# Nanobody variants against a Rhodobacterales 8-oxo-dGTP diphosphatase

A histidine on a loop of the target, an 8-oxo-dGTP diphosphatase from Rhodobacterales, lies against the starting nanobody's CDR2, meeting it with both ring and backbone. The structures and binding effects described here are computed, so take them as plausible estimates rather than measurements.

Target sequence: MNKRSSQYACALIVRDNQVLLGRRAHFRAAYPNCWDFIGGKIETGESKEAALTRELAEEIAIVPTNPIYFEKIEDKHVCTDQPPVYHFYKVTEWQNGDPHINNHEHAHLAWFTLEQACDLSNLALPEYRNLLRSLLK

Starting nanobody: QWQLVESGGGLVQAGGSLRLSCTASGFTVSSRYSGWYRQTAGNEREWVAFITSPGETNYADSVKGRFTISRDNAKNTVYLQMNSLKPEDTAVYYCATLQPKDIDLFSWGQGTPVTVSS

Folding the sequences together gives this model.
Amino acid sequence: MNKRSSQYACALIVRDNQVLLGRRAHFRAAYPNCWDFIGGKIETGESKEAALTRELAEEIAIVPTNPIYFEKIEDKHVCTDQPPVYHFYKVTEWQNGDPHINNHEHAHLAWFTLEQACDLSNLALPEYRNLLRSLLK
Amino acid sequence: QWQLVESGGGLVQAGGSLRLSCTASGFTVSSRYSGWYRQTAGNEREWVAFITSPGETNYADSVKGRFTISRDNAKNTVYLQMNSLKPEDTAVYYCATLQPKDIDLFSWGQGTPVTVSS
């Protein structure tokens, strides 16, 4: 049986050379209590951009403007034979004010400089450090 | 069919040790993110530890330094070594592994009870 890997739309939200990360709630299945990017699963029949917009509204109450596709990462830490695929969009403009927690998926939101984010002991994936070096100066 | 079976629970005195085992059938533990959770009556399940496919580990603050997650790929088994046990570690312990279709979905074992007496 041919099964496609699950697909996710994720946001690299950048302001003043800092990135927004969320601390995953302790009850989450993957990477509980780890710092991660905001995003979620692309549903059947949904475009990547539609999924990104929906997830940002649901989780942090913003509406992205002109998101730019940045990179994709396969998470072989979770699953080696069907690794999920994370599609990252750079988001530097948005509507509806400052991001804030809007559901229970994240316990905290915070802005990090490159050095601060790379020093996190509980960043969800080690590959995110290279992604952040590409994203921030 | 995919199954997870926990064992190794029981009654132990405070300060003692137990090793929990979680044996998988139908899939290979080295190819999957796995974790241990625990639950007391009337409360939500609490994350304890995880191990990733390449073997990276992480722990809840309440168990760091006392508990160790590991696996034996030849036996297709994930372990939780619990040392310096405290009465507050009393719970039903569950192992879980992520389903390939959704990183928010686990397959769960049946649970193994652990009681730590004072």

Numbering runs sequentially along each chain, with no antibody scheme. The histidine is target H77. CDR1 follows the same loop, framework residues meet target R28 to P32, and CDR3 reaches target Y8 and K41. Each variant makes one edit to the incumbent, the best design so far.

## D102→L

In CDR3, leucine replaces D102, which forms a salt bridge with target K41. Predicted binding is weaker, and the starting design stays. The variant cannot be placed reliably on the target, but a hydrophobic side chain is presumably a poor neighbour for that lysine.

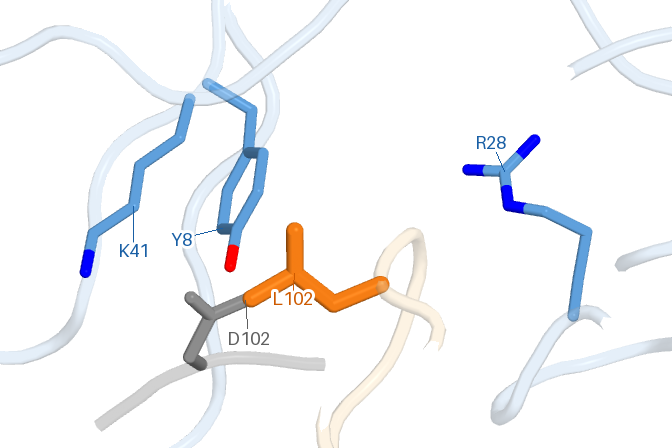
D102→L laid onto the earlier pose, with the old side chain gray, the new one orange, and target Y8, R28 and K41 blue. The close-ups each come from a single predicted structure, whose polar contacts are dashed; the text follows the consensus of the predictions, so the two can differ.

## F106→W

F106, late in CDR3, rests against target A29 and here becomes tryptophan. The variant comes out behind in the prediction. With no trustworthy pose, we can only suspect that the larger ring is too bulky for this spot.

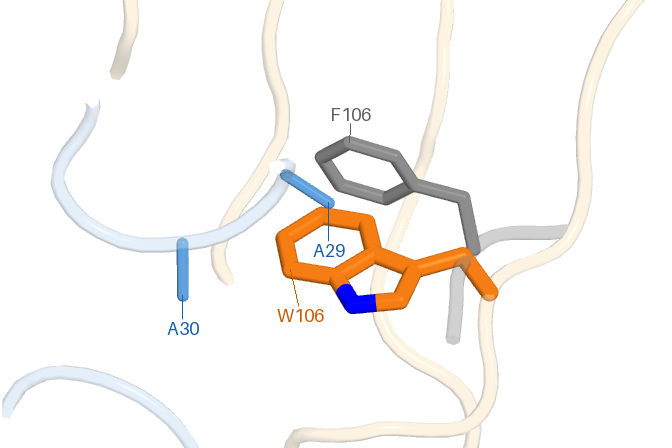
F106→W with target A29 and A30.

## P54→S

Serine takes the place of CDR2 P54, which leans on target H77. This is a better predicted binder and becomes the incumbent. S54 hydrogen-bonds to H77, while binder I103 gains contact with target A30. The histidine probably prefers a polar partner, and losing proline may also let the turn relax.

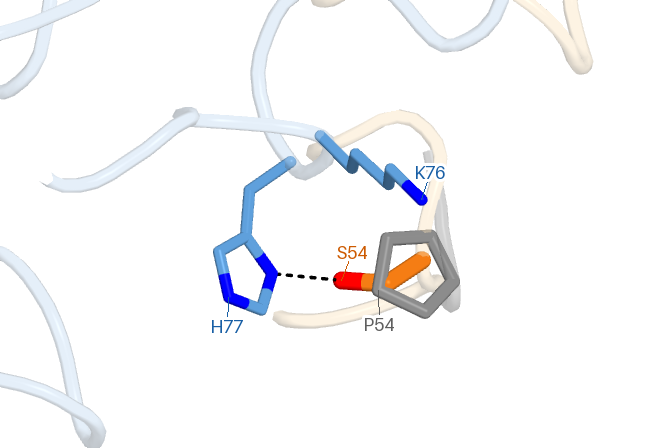
P54→S beside target K76 and H77.

## S53→N

Next door, binder S53 hydrogen-bonds to the backbone of target K76 and H77, and its main chain pairs with that of H77. Changing it to asparagine is expected to hurt badly. No dependable pose emerges; the longer amide may not fit where a hydroxyl sits so close to the target backbone.

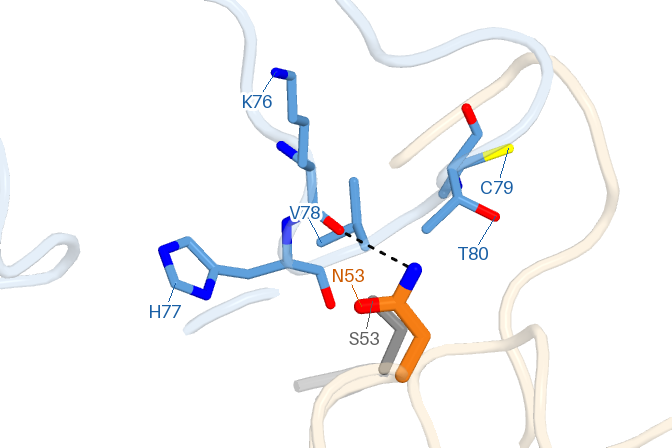
S53→N along target K76 to T80.

## F50→D

CDR2 F50 covers target Y31, P32 and C34, and the edit makes it aspartate. Predicted binding is far weaker. The variant's placement is uncertain, but trading an aromatic ring for a charge would likely forfeit hydrophobic packing and make this patch costly to bury.

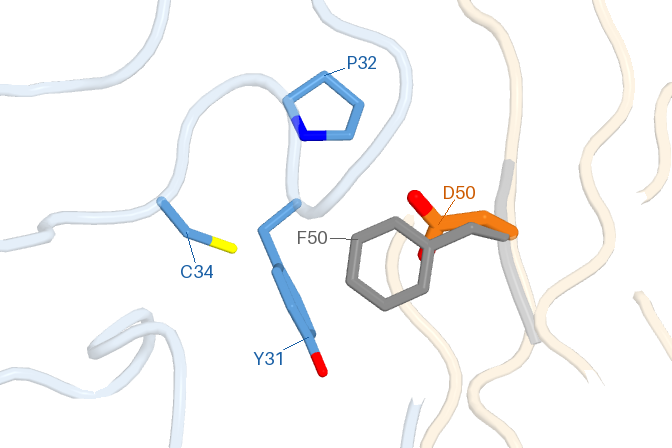
F50→D laid onto the earlier pose, with target Y31, P32 and C34.

## D102→W

Tryptophan replaces binder D102, which in this incumbent only grazes target Y8 and K41. The result is a much poorer predicted binder, with no reliable geometry to inspect. Such faint contacts hardly explain the loss, though the leucine and tryptophan results together suggest that this position suits a small polar residue.

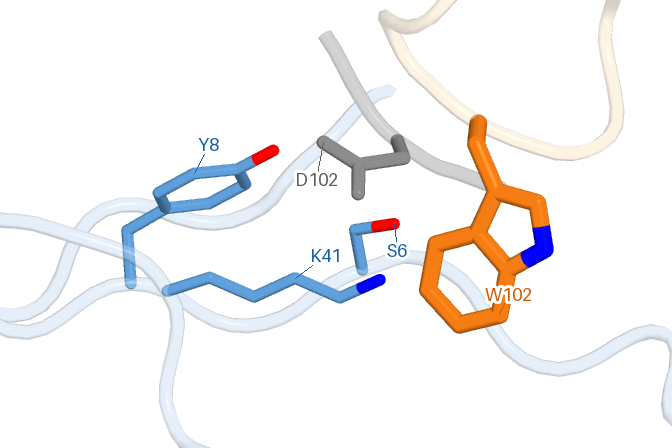
D102→W near target S6, Y8 and K41.

## E56→R

Arginine reverses the charge of CDR2 E56, which only brushes target H77 and P126. The variant comes out ahead in the prediction, and the edit is carried forward. R56 hydrogen-bonds to the backbone of target L123 and A124 and lies against P126. Reach and hydrogen-bond donors are the likely advantages, since glutamate has nothing to offer a backbone carbonyl.

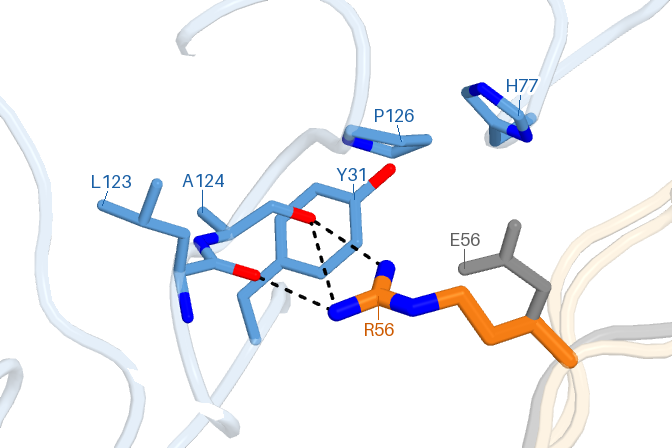
E56→R among target Y31, H77, L123, A124 and P126.

## P100→Q

CDR3 P100, in glancing contact with target S6, C79 and Q82, becomes glutamine. The edit is expected to hurt. Q100 merely skims target C79, D81 and Q82, and the backbone of binder K101 switches its hydrogen bond from target K41 to S6. Proline may matter mainly for shaping the loop.

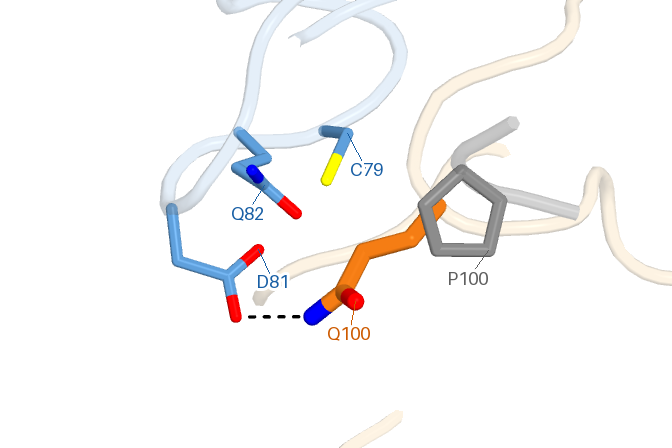
P100→Q with target C79, D81 and Q82.

## K101→G

Binder K101 hydrogen-bonds to target K41 through its backbone, and glycine removes its side chain. Predicted binding is stronger, making this the incumbent. G101 forms main-chain hydrogen bonds with target S6 and Q82. Binder D102 also bonds to S6, I103 bonds to the backbone of target A30, and S31 settles against target T80.

Binder L98 loses target A29, and D104 loses its salt bridge with target R28. Glycine's small size and flexibility apparently allow a closer backbone fit that outweighs those losses.

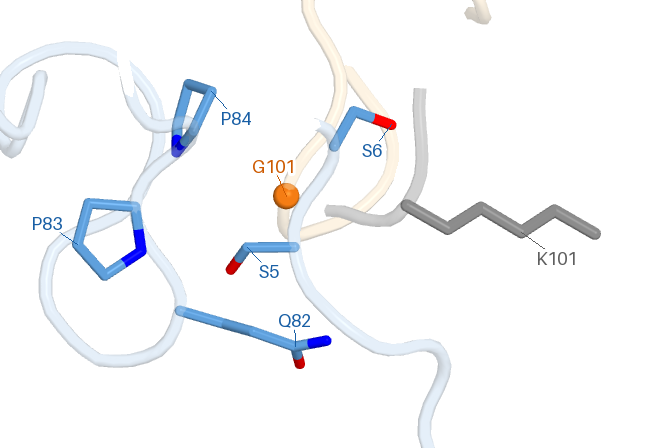
K101→G, the old binder laid onto the new pose, with target S5, S6 and Q82 to P84.

## Y33→Q

Glutamine replaces CDR1 Y33, which nestles among target A30, Y31 and V78 and hydrogen-bonds to the backbone of the latter two. This gives a poorer predicted binder. Q33 keeps the V78 contacts and bonds to the backbone of target A29, but no longer covers A30 or Y31. Binder S53 and G101 also lose their bonds to target K76 and Q82, respectively. The ring probably fills space that an amide cannot.

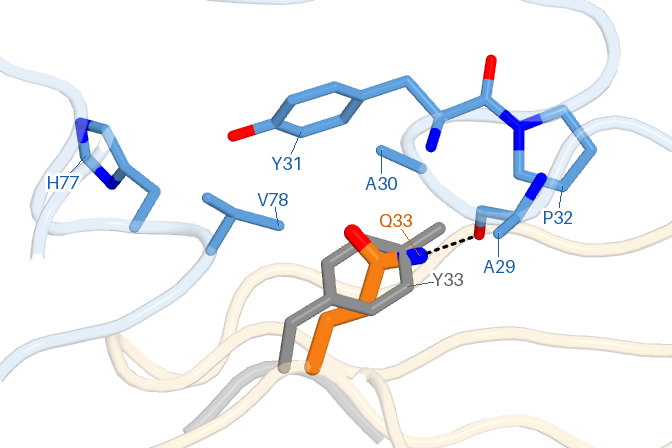
Y33→Q with target A29 to P32, H77 and V78.

## S53→R

Binder S53, tucked against target H77 and bonded to the K76 and H77 backbone, now becomes arginine. In the prediction it comes out behind. R53 retains backbone bonds and extends over target C79 and T80, while binder R32 and S31 lose their contacts with those residues. The long side chain seems to displace CDR1, and as with asparagine, size is the likely trouble.

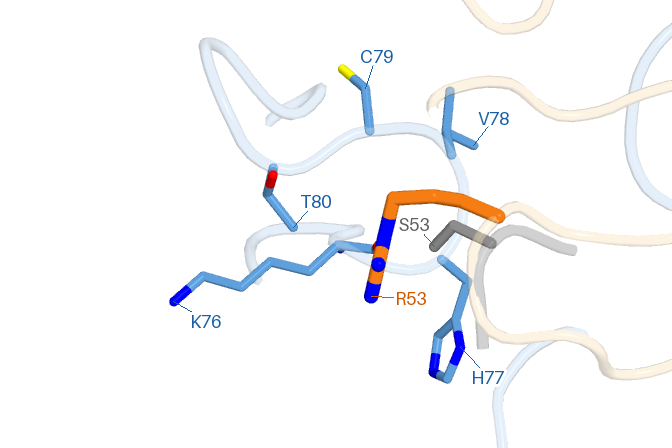
S53→R along target K76 to T80.

## G101→R

Arginine goes in at binder G101, whose main chain pairs with target S6 and Q82. Predicted binding is much weaker. R101 keeps a backbone bond to S6 but loses the Q82 bond and lies against target K3, while binder D102 lets go of S6. Crowding and repulsion from the lysine probably both contribute.

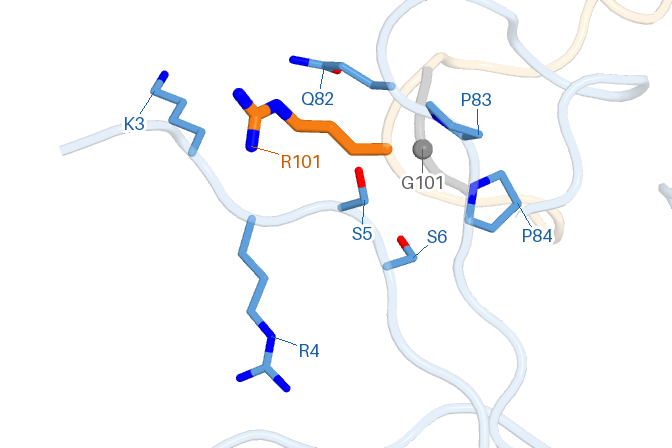
G101→R with target K3 to S6 and Q82 to P84.

## P100→T

Binder P100, which now rests on target Q82, is changed to threonine. The variant is a poorer predicted binder. T100 scarcely reaches target C79 and Q82, and binder G101 loses its bonds to S6 and Q82. Gains elsewhere, including a salt bridge from binder D104 to target R28, do not compensate. Again, proline appears to position the neighbouring backbone.

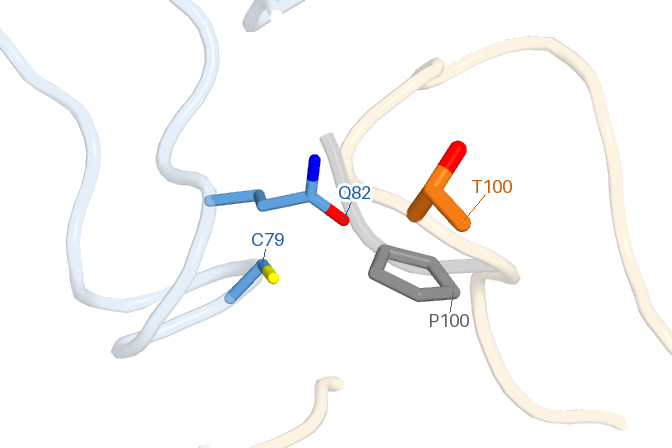
P100→T beside target C79 and Q82.

## G101→H

Histidine replaces binder G101 at its backbone contact with target S6 and Q82. The prediction puts this variant far behind. H101 hydrogen-bonds to Q82, but the main-chain pairing disappears, as do the bonds from binder D102 to target S6 and from I103 to target A30. Histidine is mostly neutral, so bulk looks like the drawback it shares with lysine and arginine.

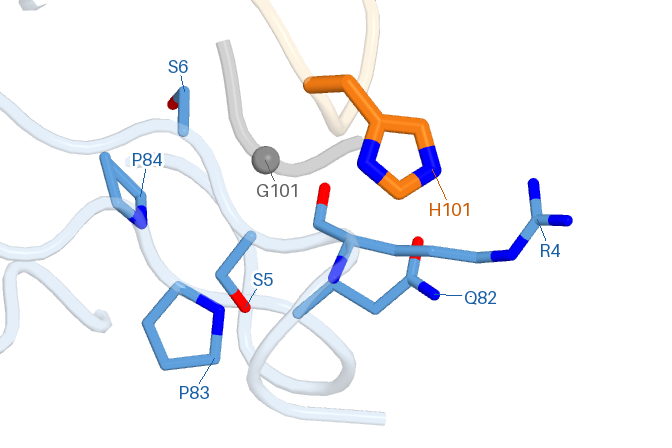
G101→H with target R4 to S6 and Q82 to P84.

## D104→I

CDR3 D104 hydrogen-bonds to target Y8. Swapping it for isoleucine is expected to hurt considerably. I104 presses against target K41 without that bond, and binder I103 loses its backbone bond to target A30. The likely cost is a hydrocarbon where tyrosine and lysine favor a polar partner.

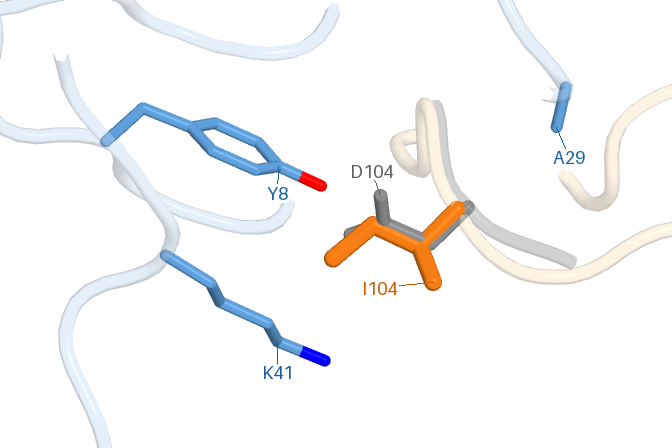
D104→I near target Y8, A29 and K41.

## F106→L

Leucine replaces binder F106 against target A29. The edit is expected to help and is kept. L106 still touches A29, and now binder L98 does too, while framework Y37 shifts its hydrogen bond from the backbone of target R28 to that of A29. Binder D104 gains a salt bridge with target K41, though I103 loses its backbone bond to target A30. A smaller side chain plausibly lets the neighbours settle, consistent with the tryptophan result.

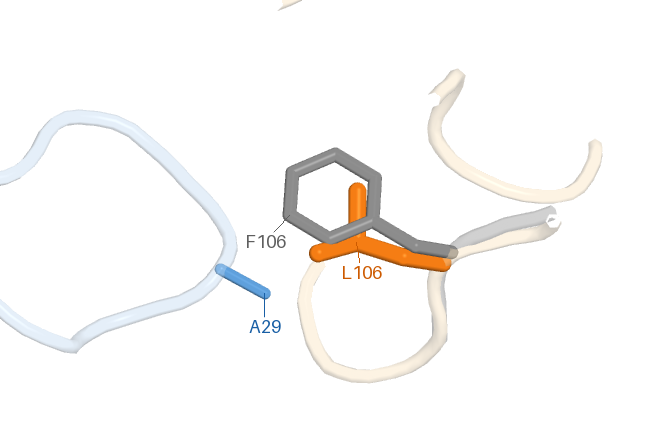
F106→L beside target A29.

## P54→S, E56→R, K101→G and F106→L together

The best design of the series carries these four edits, and its predicted binding is far stronger than the starting nanobody's, with a confidently modelled interface.

Final nanobody: QWQLVESGGGLVQAGGSLRLSCTASGFTVSSRYSGWYRQTAGNEREWVAFITSSGRTNYADSVKGRFTISRDNAKNTVYLQMNSLKPEDTAVYYCATLQPGDIDLLSWGQGTPVTVSS

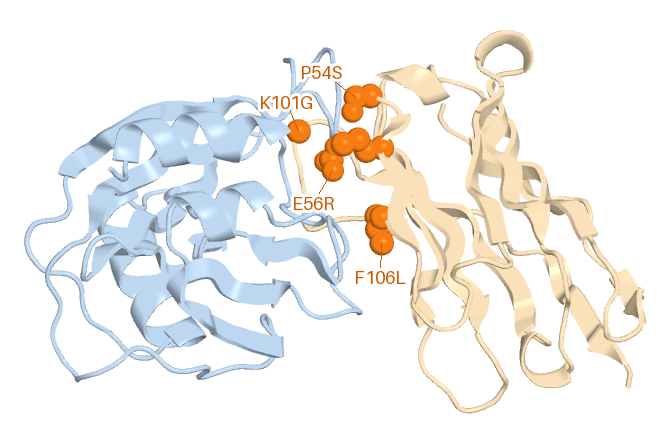
The final complex, target pale blue and binder pale orange, with side chains that differ from the start as orange spheres.

## What this target wants from a binder

The predictions favor a close fit to the target's exposed loop backbone. In CDR2, that means serines at 53 and 54 against target H77, and arginine at 56 reaching target A124 and P126. Aromatic rings at binder 33 and 50 cover the patch around target Y31.

In CDR3, they favor proline at 100 and glycine at 101 for backbone pairing with target S6 and Q82, aspartates at 102 and 104 near target K41, and a modest hydrophobic residue at 106 against target A29. Binder L98, I103, Y37 and W47 also line the modelled interface, though no variant tests them.

The changes to avoid, as predicted, are extra bulk at binder 53, 101 or 106, hydrophobic replacements for the aspartates, polar replacements for the rings at 33 and 50, and loss of the proline at 100.